Q: What surface does this binder cover? The target is a nuclear transport factor 2 family protein from Actinomycetes, and the binder is an 88-residue minibinder.

Target: MFRMTQYPAPADVAVRFIKAWGSQDMDAVAGLLAEDVTFESPRMKVHGAESTLATLGEFSQVVTGIDVLAVLGDDRQAMIMYDMATGPFGTLRVVDHLIVENGKIKADSIVFDTYELRKAQEG

Starting binder: SNEEAEELVQKLMLMILLLMRKAKKLKDVDPEKAEKLREIVKKIIKIVKKIVRNGDFPDELKKQIMKPLDYYKDNPDSNVPETVFAMA

Predicted complex (target, then binder):
């Protein structure tokens, strides 16, 4: 009758993704990305798994801790809010909006207050 | 005093990123200056490691700070500063 889904729920994918990324486990991150994934920050767009992995891997190198605050999702998407502790910028509160298909992230769009990063560039 | 150490670590880690970016930009234009900046970055990394090792930080935070510092030491030409600052 009802079969077990072959894929984890999008909310579970979101938690796995953020925790893997925050600990610089880029092999685990790669396993969660669709080949044609898109990644978007407030000012950057990246297309394709290879470019996204490079971007996320480089960004992860400022992270010193992750504290997941909330995750919500349905069959196709998730929203995950977390505090991202960073060495150079303090703690940033981030939300990812993830589109998930067949257990893979097709799109990741992040929102956070960019002030500390913009301020650091000006000095 | 622990708050002062955390603030100093944060400022020094920002300085590492800014100097790495500058050294990389100068690599082909002024390679002698780029090399001097990389040596300064190595010294700052050692200073941060000493502050963290000797400070009253939770053990998990010590590990979480040491990992990026080792990455920066081993990857002086990485694109980390450019990518991080391009996010915003």
């Amino acid at each position: 009758m009802f079969r077990m889904t072959q894929y984890p729920a999008p909310a579970d994918v979101a938690v796995r993704f953020i925790k893997a990324w925050g600990s610089q486990d880029m092999d685990a991150v790669a396993g969660l990305l669709a080949e044609d994934v898109t990644f978007e920050s407030p000012r950057m767009k990246v297309h394709g798994a290879e470019s996204t992995l490079a971007t996320l891997g480089e960004f992860s190198q400022v992270v010193t801790g992750i504290d997941v605050l909330a995750v919500l999702g349905d069959d196709r998407q998730a929203m995950i809010m977390y505090d991202m502790a960073t060495g150079p910028f303090g703690t940033l509160r981030v939300v990812d909006h993830l589109i998930v298909e067949n257990g893979k992230i097709k799109a990741d769009s992040i929102v956070f207050d960019t002030y500390e990063l913009r301020k650091a560039q000006e000095g | 005093s622990n708050e002062e150490a955390e603030e100093l670590v944060q400022k020094l880690m920002l300085m590492i990123l800014l100097l790495m970016r500058k050294a990389k930009k100068l690599k082909d234009v002024d390679p002698e200056k780029a090399e001097k900046l990389r040596e300064i970055v190595k010294k700052i990394i050692k200073i941060v490691k000493k502050i963290v090792r000797n400070g009253d930080f939770p053990d998990e935070l010590k590990k979480q700070i040491m990992k990026p510092l080792d990455y920066y030491k081993d990857n002086p030409d990485s694109n980390v500063p450019e990518t991080v600052f391009a996010m915003a």

A: It covers the target's helix around Glu58 and Gln61, the loop carrying Pro88 and Phe89, a strand around Ser41, and the helix from Thr114 to Gln121. The binder uses its first, third and fourth helices and its last residue. All structures and binding effects here are computed, not measured.

Q: The first design edits the binder with Leu14→Ala, Ile65→Leu and Tyr72→Phe. Leu14 rests on target Pro88, Phe89 and Ala120, Ile65 grazes Thr64, and Tyr72 hydrogen-bonds to Gln61's backbone. What is the expected binding outcome?

A: Probably improved binding, so this becomes the current lead. All three new side chains touch the target only lightly, and Phe72 lacks the hydrogen bond. Binder Leu17 gains target Val62, perhaps because the helices settle differently, but no single edit can be credited.

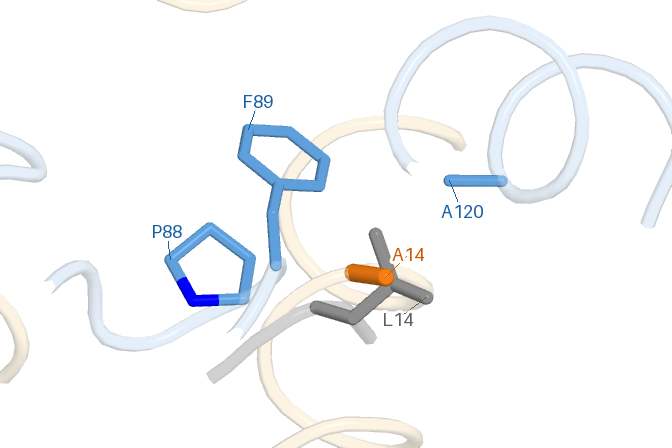
Leu14→Ala beside target Pro88, Phe89 and Ala120, with the old side chain gray, the new one orange and target residues blue. In every panel, a dashed line is a polar contact in that particular model; a bond that most other predictions lack is treated as absent in the text.

Q: Binder Pro68, in the third helix, brushes target Gln61. What consequence does Pro68→Asn have?

A: Predicted binding becomes stronger, and this is now the current lead. Asn68 hydrogen-bonds to the backbone of target Val63, and binder Leu61 and Met87 gain contact with target Thr64 and Met44, respectively. The amide likely helps by pairing with exposed backbone, and removing proline may also steady the helix.

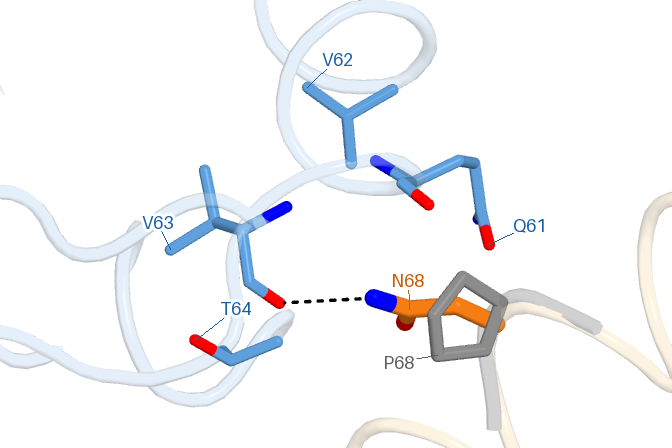
Pro68→Asn near target Gln61, Val62, Val63 and Thr64.

Q: Binder Arg21 grazes target Gln121, Asn68 bonds to Val63, and Pro81 has no lasting target contact. Is binding worse or better with Arg21→Tyr, Asn68→Gln and Pro81→Ala?

A: Neither; it is predicted to stay about the same, so the current lead stands. Gln68 bonds to the backbone of target Val62, Val63 and Gly87, while Tyr21 and Ala81 stay clear. Binder Thr83 loses its bond to target Glu58, so gains and losses may cancel.

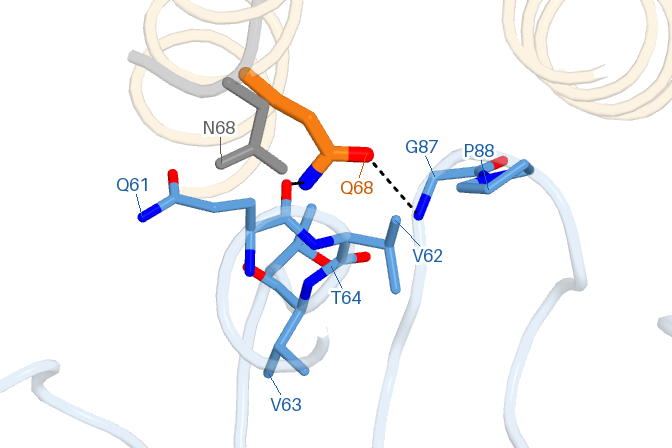
Asn68→Gln near target Val62, Val63 and Gly87.

Q: Binder Val80, in the fourth helix, lies against target Glu58 and Gln61. What is expected of Val80→Ile?

A: Probably diminished binding, so Val80 stays. Isoleucine meets the same residues, and the contacts don't explain the drop. Its extra carbon may crowd a snug site.

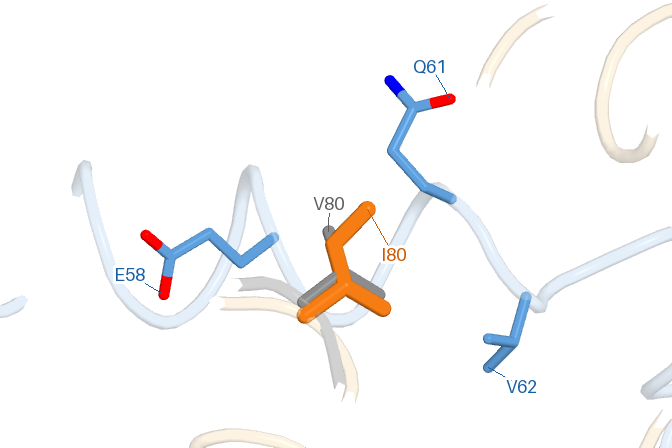
Val80→Ile beside target Glu58, Gln61 and Val62.

Q: Binder Lys42, in the second helix, makes no regular target contact. What follows from Lys42→Arg with Arg21→Tyr and Asn68→Gln, which again replace the Gln121 and Val63 contacts?

A: Essentially no change in predicted binding, and the edits are left behind. Gln68 bonds to the backbone of target Val62 and Val63, while Tyr21 and Arg42 stay off the target. Binder Phe85 loses target Phe89 and its bond to Gln121, possibly offsetting any gain.

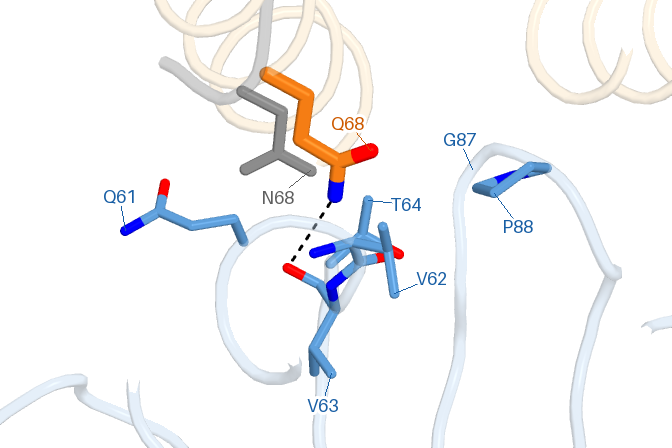
Asn68→Gln near target Gln61, Val62 and Val63.

Q: The binder's last residue, Ala88, nestles against target Phe112, Thr114 and Leu117. Its Leu65 contacts Thr64, and Arg21 skims Gln121. Is binding worse or better with Arg21→Ile, Leu65→Met and Ala88→Leu?

A: Much worse in the prediction, so none is kept. Met65 retains Thr64, and Ile21 is out of contact. Leu88 gains target Arg118 and a backbone bond to Arg43 but loses Phe112, while binder Gln10 and Leu17 leave target Phe89. Leucine may be too bulky here, though the other edits could contribute.

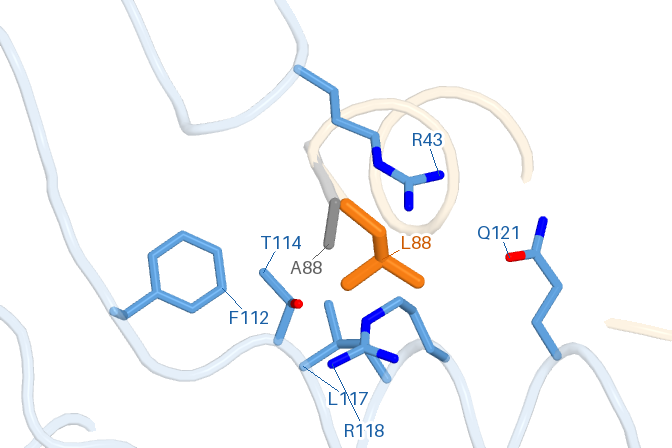
Ala88→Leu among target Arg43, Phe112, Thr114, Leu117 and Arg118.

Q: Binder Gln10, in the first helix, leans on target Pro88 and Phe89. What is the expected outcome of Gln10→Ser?

A: Probably about unchanged binding, and Gln10 remains. Serine's hydroxyl can reach the loop's backbone, and Ser10 bonds there at target Gly87 and Pro88. That seems an even trade for the lost packing.

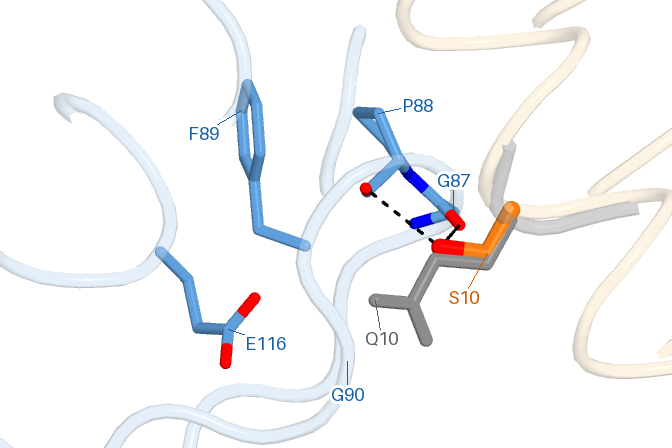
Gln10→Ser by target Gly87, Pro88 and Phe89.

Q: Binder Thr83 touches target Thr55 and hydrogen-bonds to Glu58. Arg21 still grazes Gln121, and Ala88 meets Phe112, Thr114 and Leu117. What consequence do Arg21→Pro, Thr83→Asp and Ala88→Val have?

A: Predicted binding becomes far weaker, and the current lead holds. Asp83 replaces the hydrogen bond with a negative charge beside the negative target Glu58. Pro21 contacts nothing on the target and could distort the first helix. Val88 keeps alanine's partners and adds a backbone bond to target Arg43. Repulsion and helix strain are plausible causes, but neither is isolated.

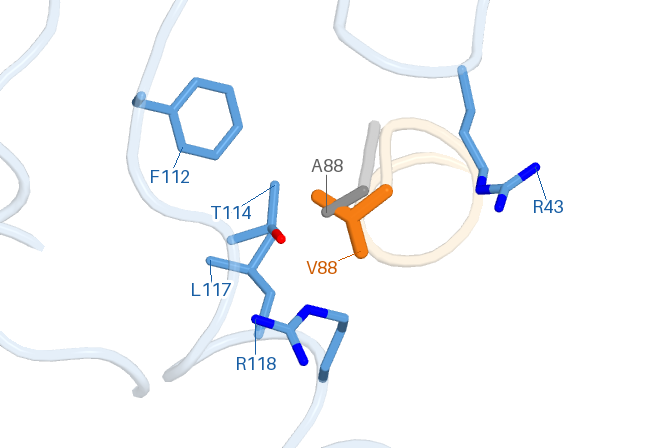
Ala88→Val among target Arg43, Phe112, Thr114 and Leu117.

Q: Is binding worse or better with Ala88→Ile alone, at that same Phe112, Thr114 and Leu117 site?

A: Worse, as modelled, so alanine stays. Ile88 reaches target Arg118 and Gln121 and bonds to Arg43 through its backbone, but loses Phe112. Binder Phe85 and Met87 lose their backbone bonds to target Gln121 and Arg43, respectively. A larger side chain probably pries the binder's end out of position.

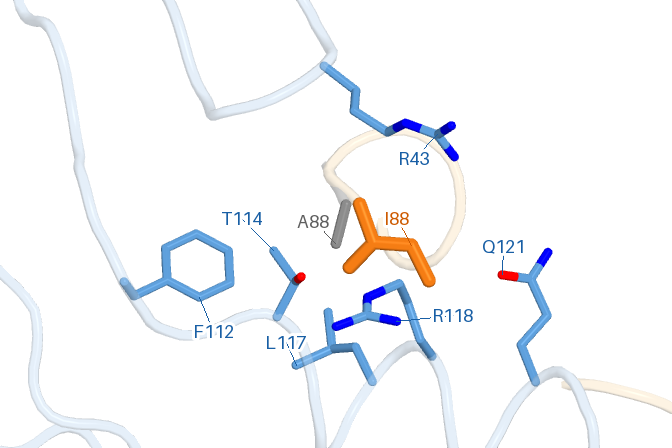
Ala88→Ile among target Phe112, Thr114, Leu117, Arg118 and Gln121.

Q: What is expected of Val80→Asp, where the binder's valine meets target Glu58 and Gln61?

A: Probably greatly diminished binding, so it is dropped. Asp80 keeps only Glu58, binder Val84 loses target Val62, and Met87 loses its bond to target Arg43. A carboxylate beside a glutamate likely repels it and unsettles the fourth helix.

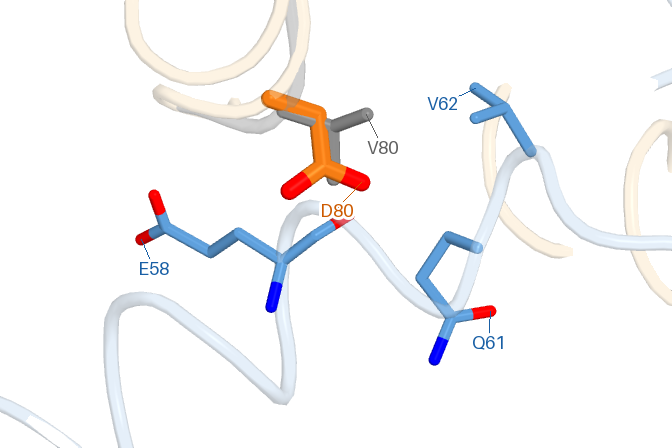
Val80→Asp beside target Glu58, Gln61 and Val62.

Q: Next door, binder Asn79 only brushes target Glu58. What consequence does Asn79→Ser have?

A: Hardly any; predicted binding is about level, and the current lead stays. Ser79 hydrogen-bonds to Glu58, but such a bond may do little more than replace one to water.

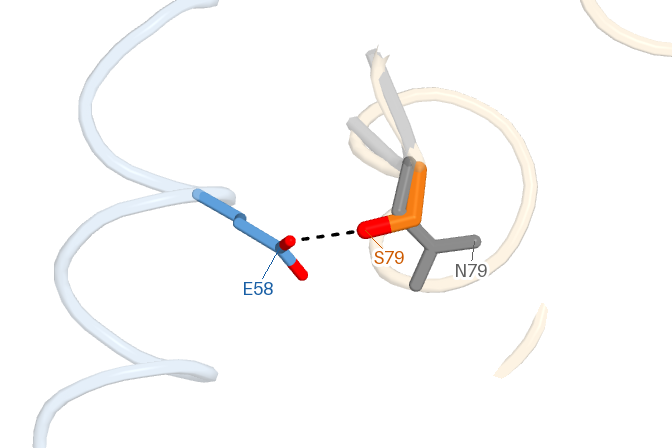
Asn79→Ser beside target Glu58.

Q: Binder Gln10 and Met13 cover the target's Pro88 loop, and Val84 sits against Phe59, Val62 and Phe89. Is binding worse or better with Gln10→Leu, Met13→Leu and Val84→Thr?

A: Far worse by prediction, and the edits are discarded. The binder has no reliable modelled placement, so its contacts can't be read. Threonine would put a hydroxyl into a greasy patch, a plausible cost that can't be separated from the leucine edits.

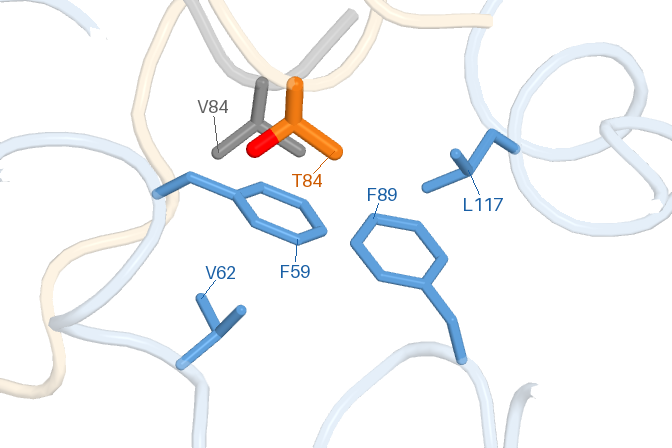
Val84→Thr with target Phe59, Val62, Phe89 and Leu117.

Q: What is the expected outcome of Val80→His, again replacing the binder's valine against target Glu58 and Gln61?

A: Probably much diminished binding, so valine remains. His80 keeps both partners and bonds to Glu58's backbone, yet binder Val84 loses target Val62, and Met87 loses Met44 and its Arg43 bond. Together with isoleucine and aspartate, this suggests a site suited to a compact, nonpolar side chain.

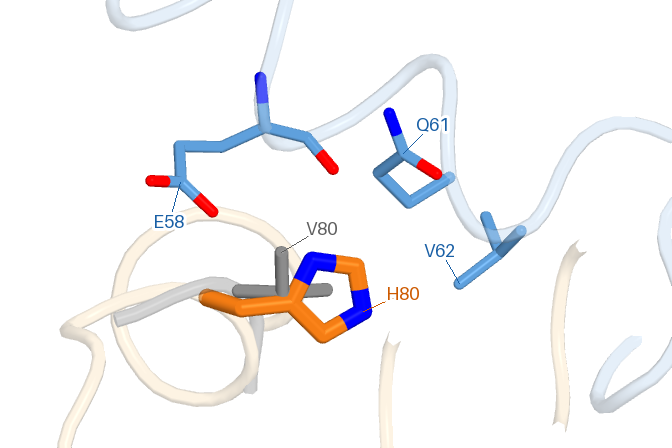
Val80→His beside target Glu58, Gln61 and Val62.

Q: Binder Leu18, in the first helix, rests against target Ala120 and Gln121. What consequence does Leu18→Ile have?

A: Predicted binding is practically unchanged, and Leu18 is retained. Ile18 only skims Ala120, which suggests that close packing here contributes little.

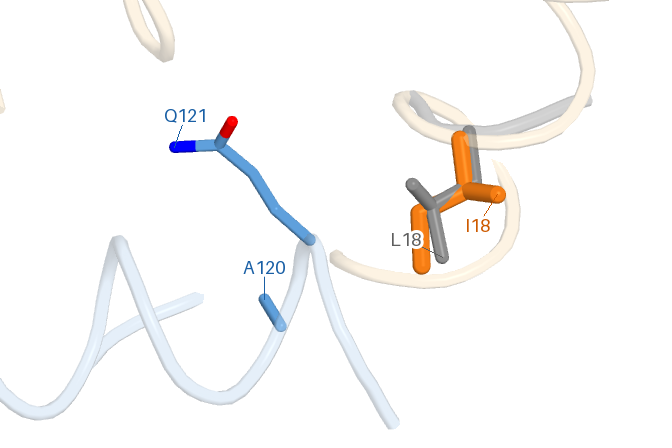
Leu18→Ile near target Ala120 and Gln121.

Q: Binder Met13 lies over target Gly87 and Pro88, Tyr71 leans on Gln61, and Phe72 grazes Gln61 and Val62. Is binding worse or better with Met13→Leu, Tyr71→Leu and Phe72→Met?

A: Worse in the model, so the current lead holds. Each replacement keeps the same partners, and binder Asn68 even adds bonds to target Gln24 and Gln61, although Leu18 leaves target Ala120. Losing the aromatic rings might matter, but the contacts give no clear explanation.

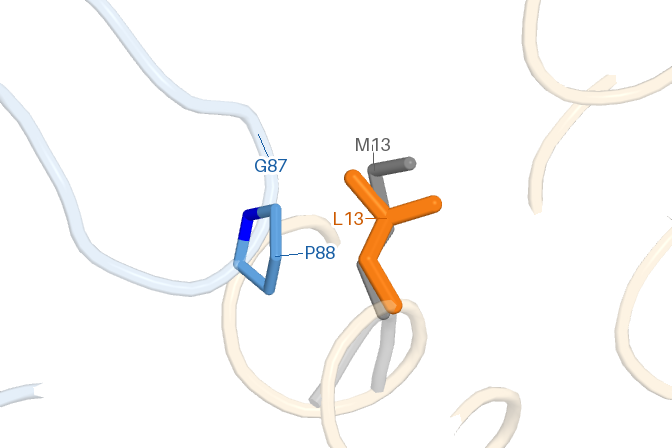
Met13→Leu over target Gly87 and Pro88.

Q: Binder Leu17 fits against target Val62, Pro88 and Phe89. What is expected of Leu17→Phe?

A: Probably sharply diminished binding, so it is not adopted. Phe17 keeps Val62 and Phe89 but loses Pro88, and binder Val84 loses target Val62. The ring seems too large for this shared hydrophobic patch, and new bonds from binder Arg21 and Asn68 to the target's backbone apparently don't compensate.

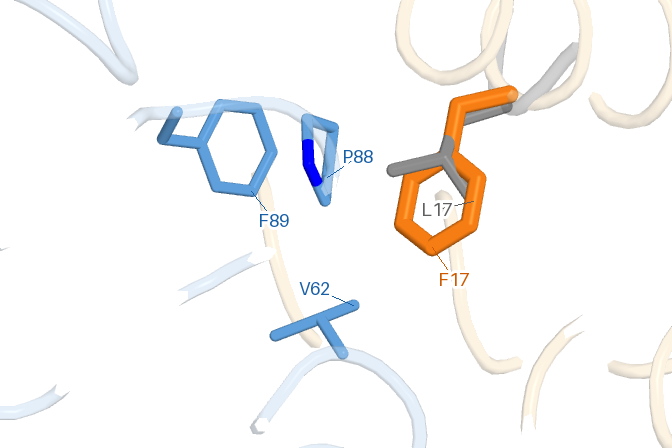
Leu17→Phe against target Val62, Pro88 and Phe89.

Q: Which design is best overall?

A: The one carrying Leu14→Ala, Ile65→Leu, Tyr72→Phe and Pro68→Asn. It is predicted to bind far better than the starting binder, with a confidently modelled interface.

Final binder: SNEEAEELVQKLMAMILLLMRKAKKLKDVDPEKAEKLREIVKKIIKIVKKIVRNGDFPDELKKQLMKNLDYFKDNPDSNVPETVFAMA

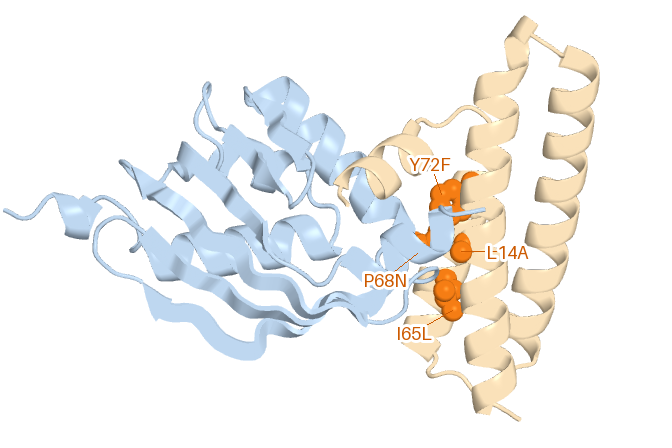
The final complex, with the target pale blue, the binder pale orange and side chains that differ from the start as orange spheres.

Q: What does this target want from a binder?

A: The predictions favor closely fitting hydrophobic side chains at the center, with binder Leu17 and Val84 against target Val62 and Phe89. Binder Phe85 also meets Phe89, and Met87 covers target Phe39, Met44 and Phe59, though neither was varied. The favored residues are a compact, nonpolar valine at binder position 80 and a small alanine at 88.

Among polar contacts, they favor an amide at binder position 68 facing target Val63's backbone, and the best design keeps binder Thr83 bonded to target Glu58. Binder positions 10, 18 and 79 tolerate the single edits tried.

They argue against extra bulk at binder positions 17, 80 and 88, negative charge near target Glu58 and, more tentatively, a polar residue at binder position 84. An added hydrogen bond is not enough to raise predicted affinity, especially when the edit disturbs the fourth helix.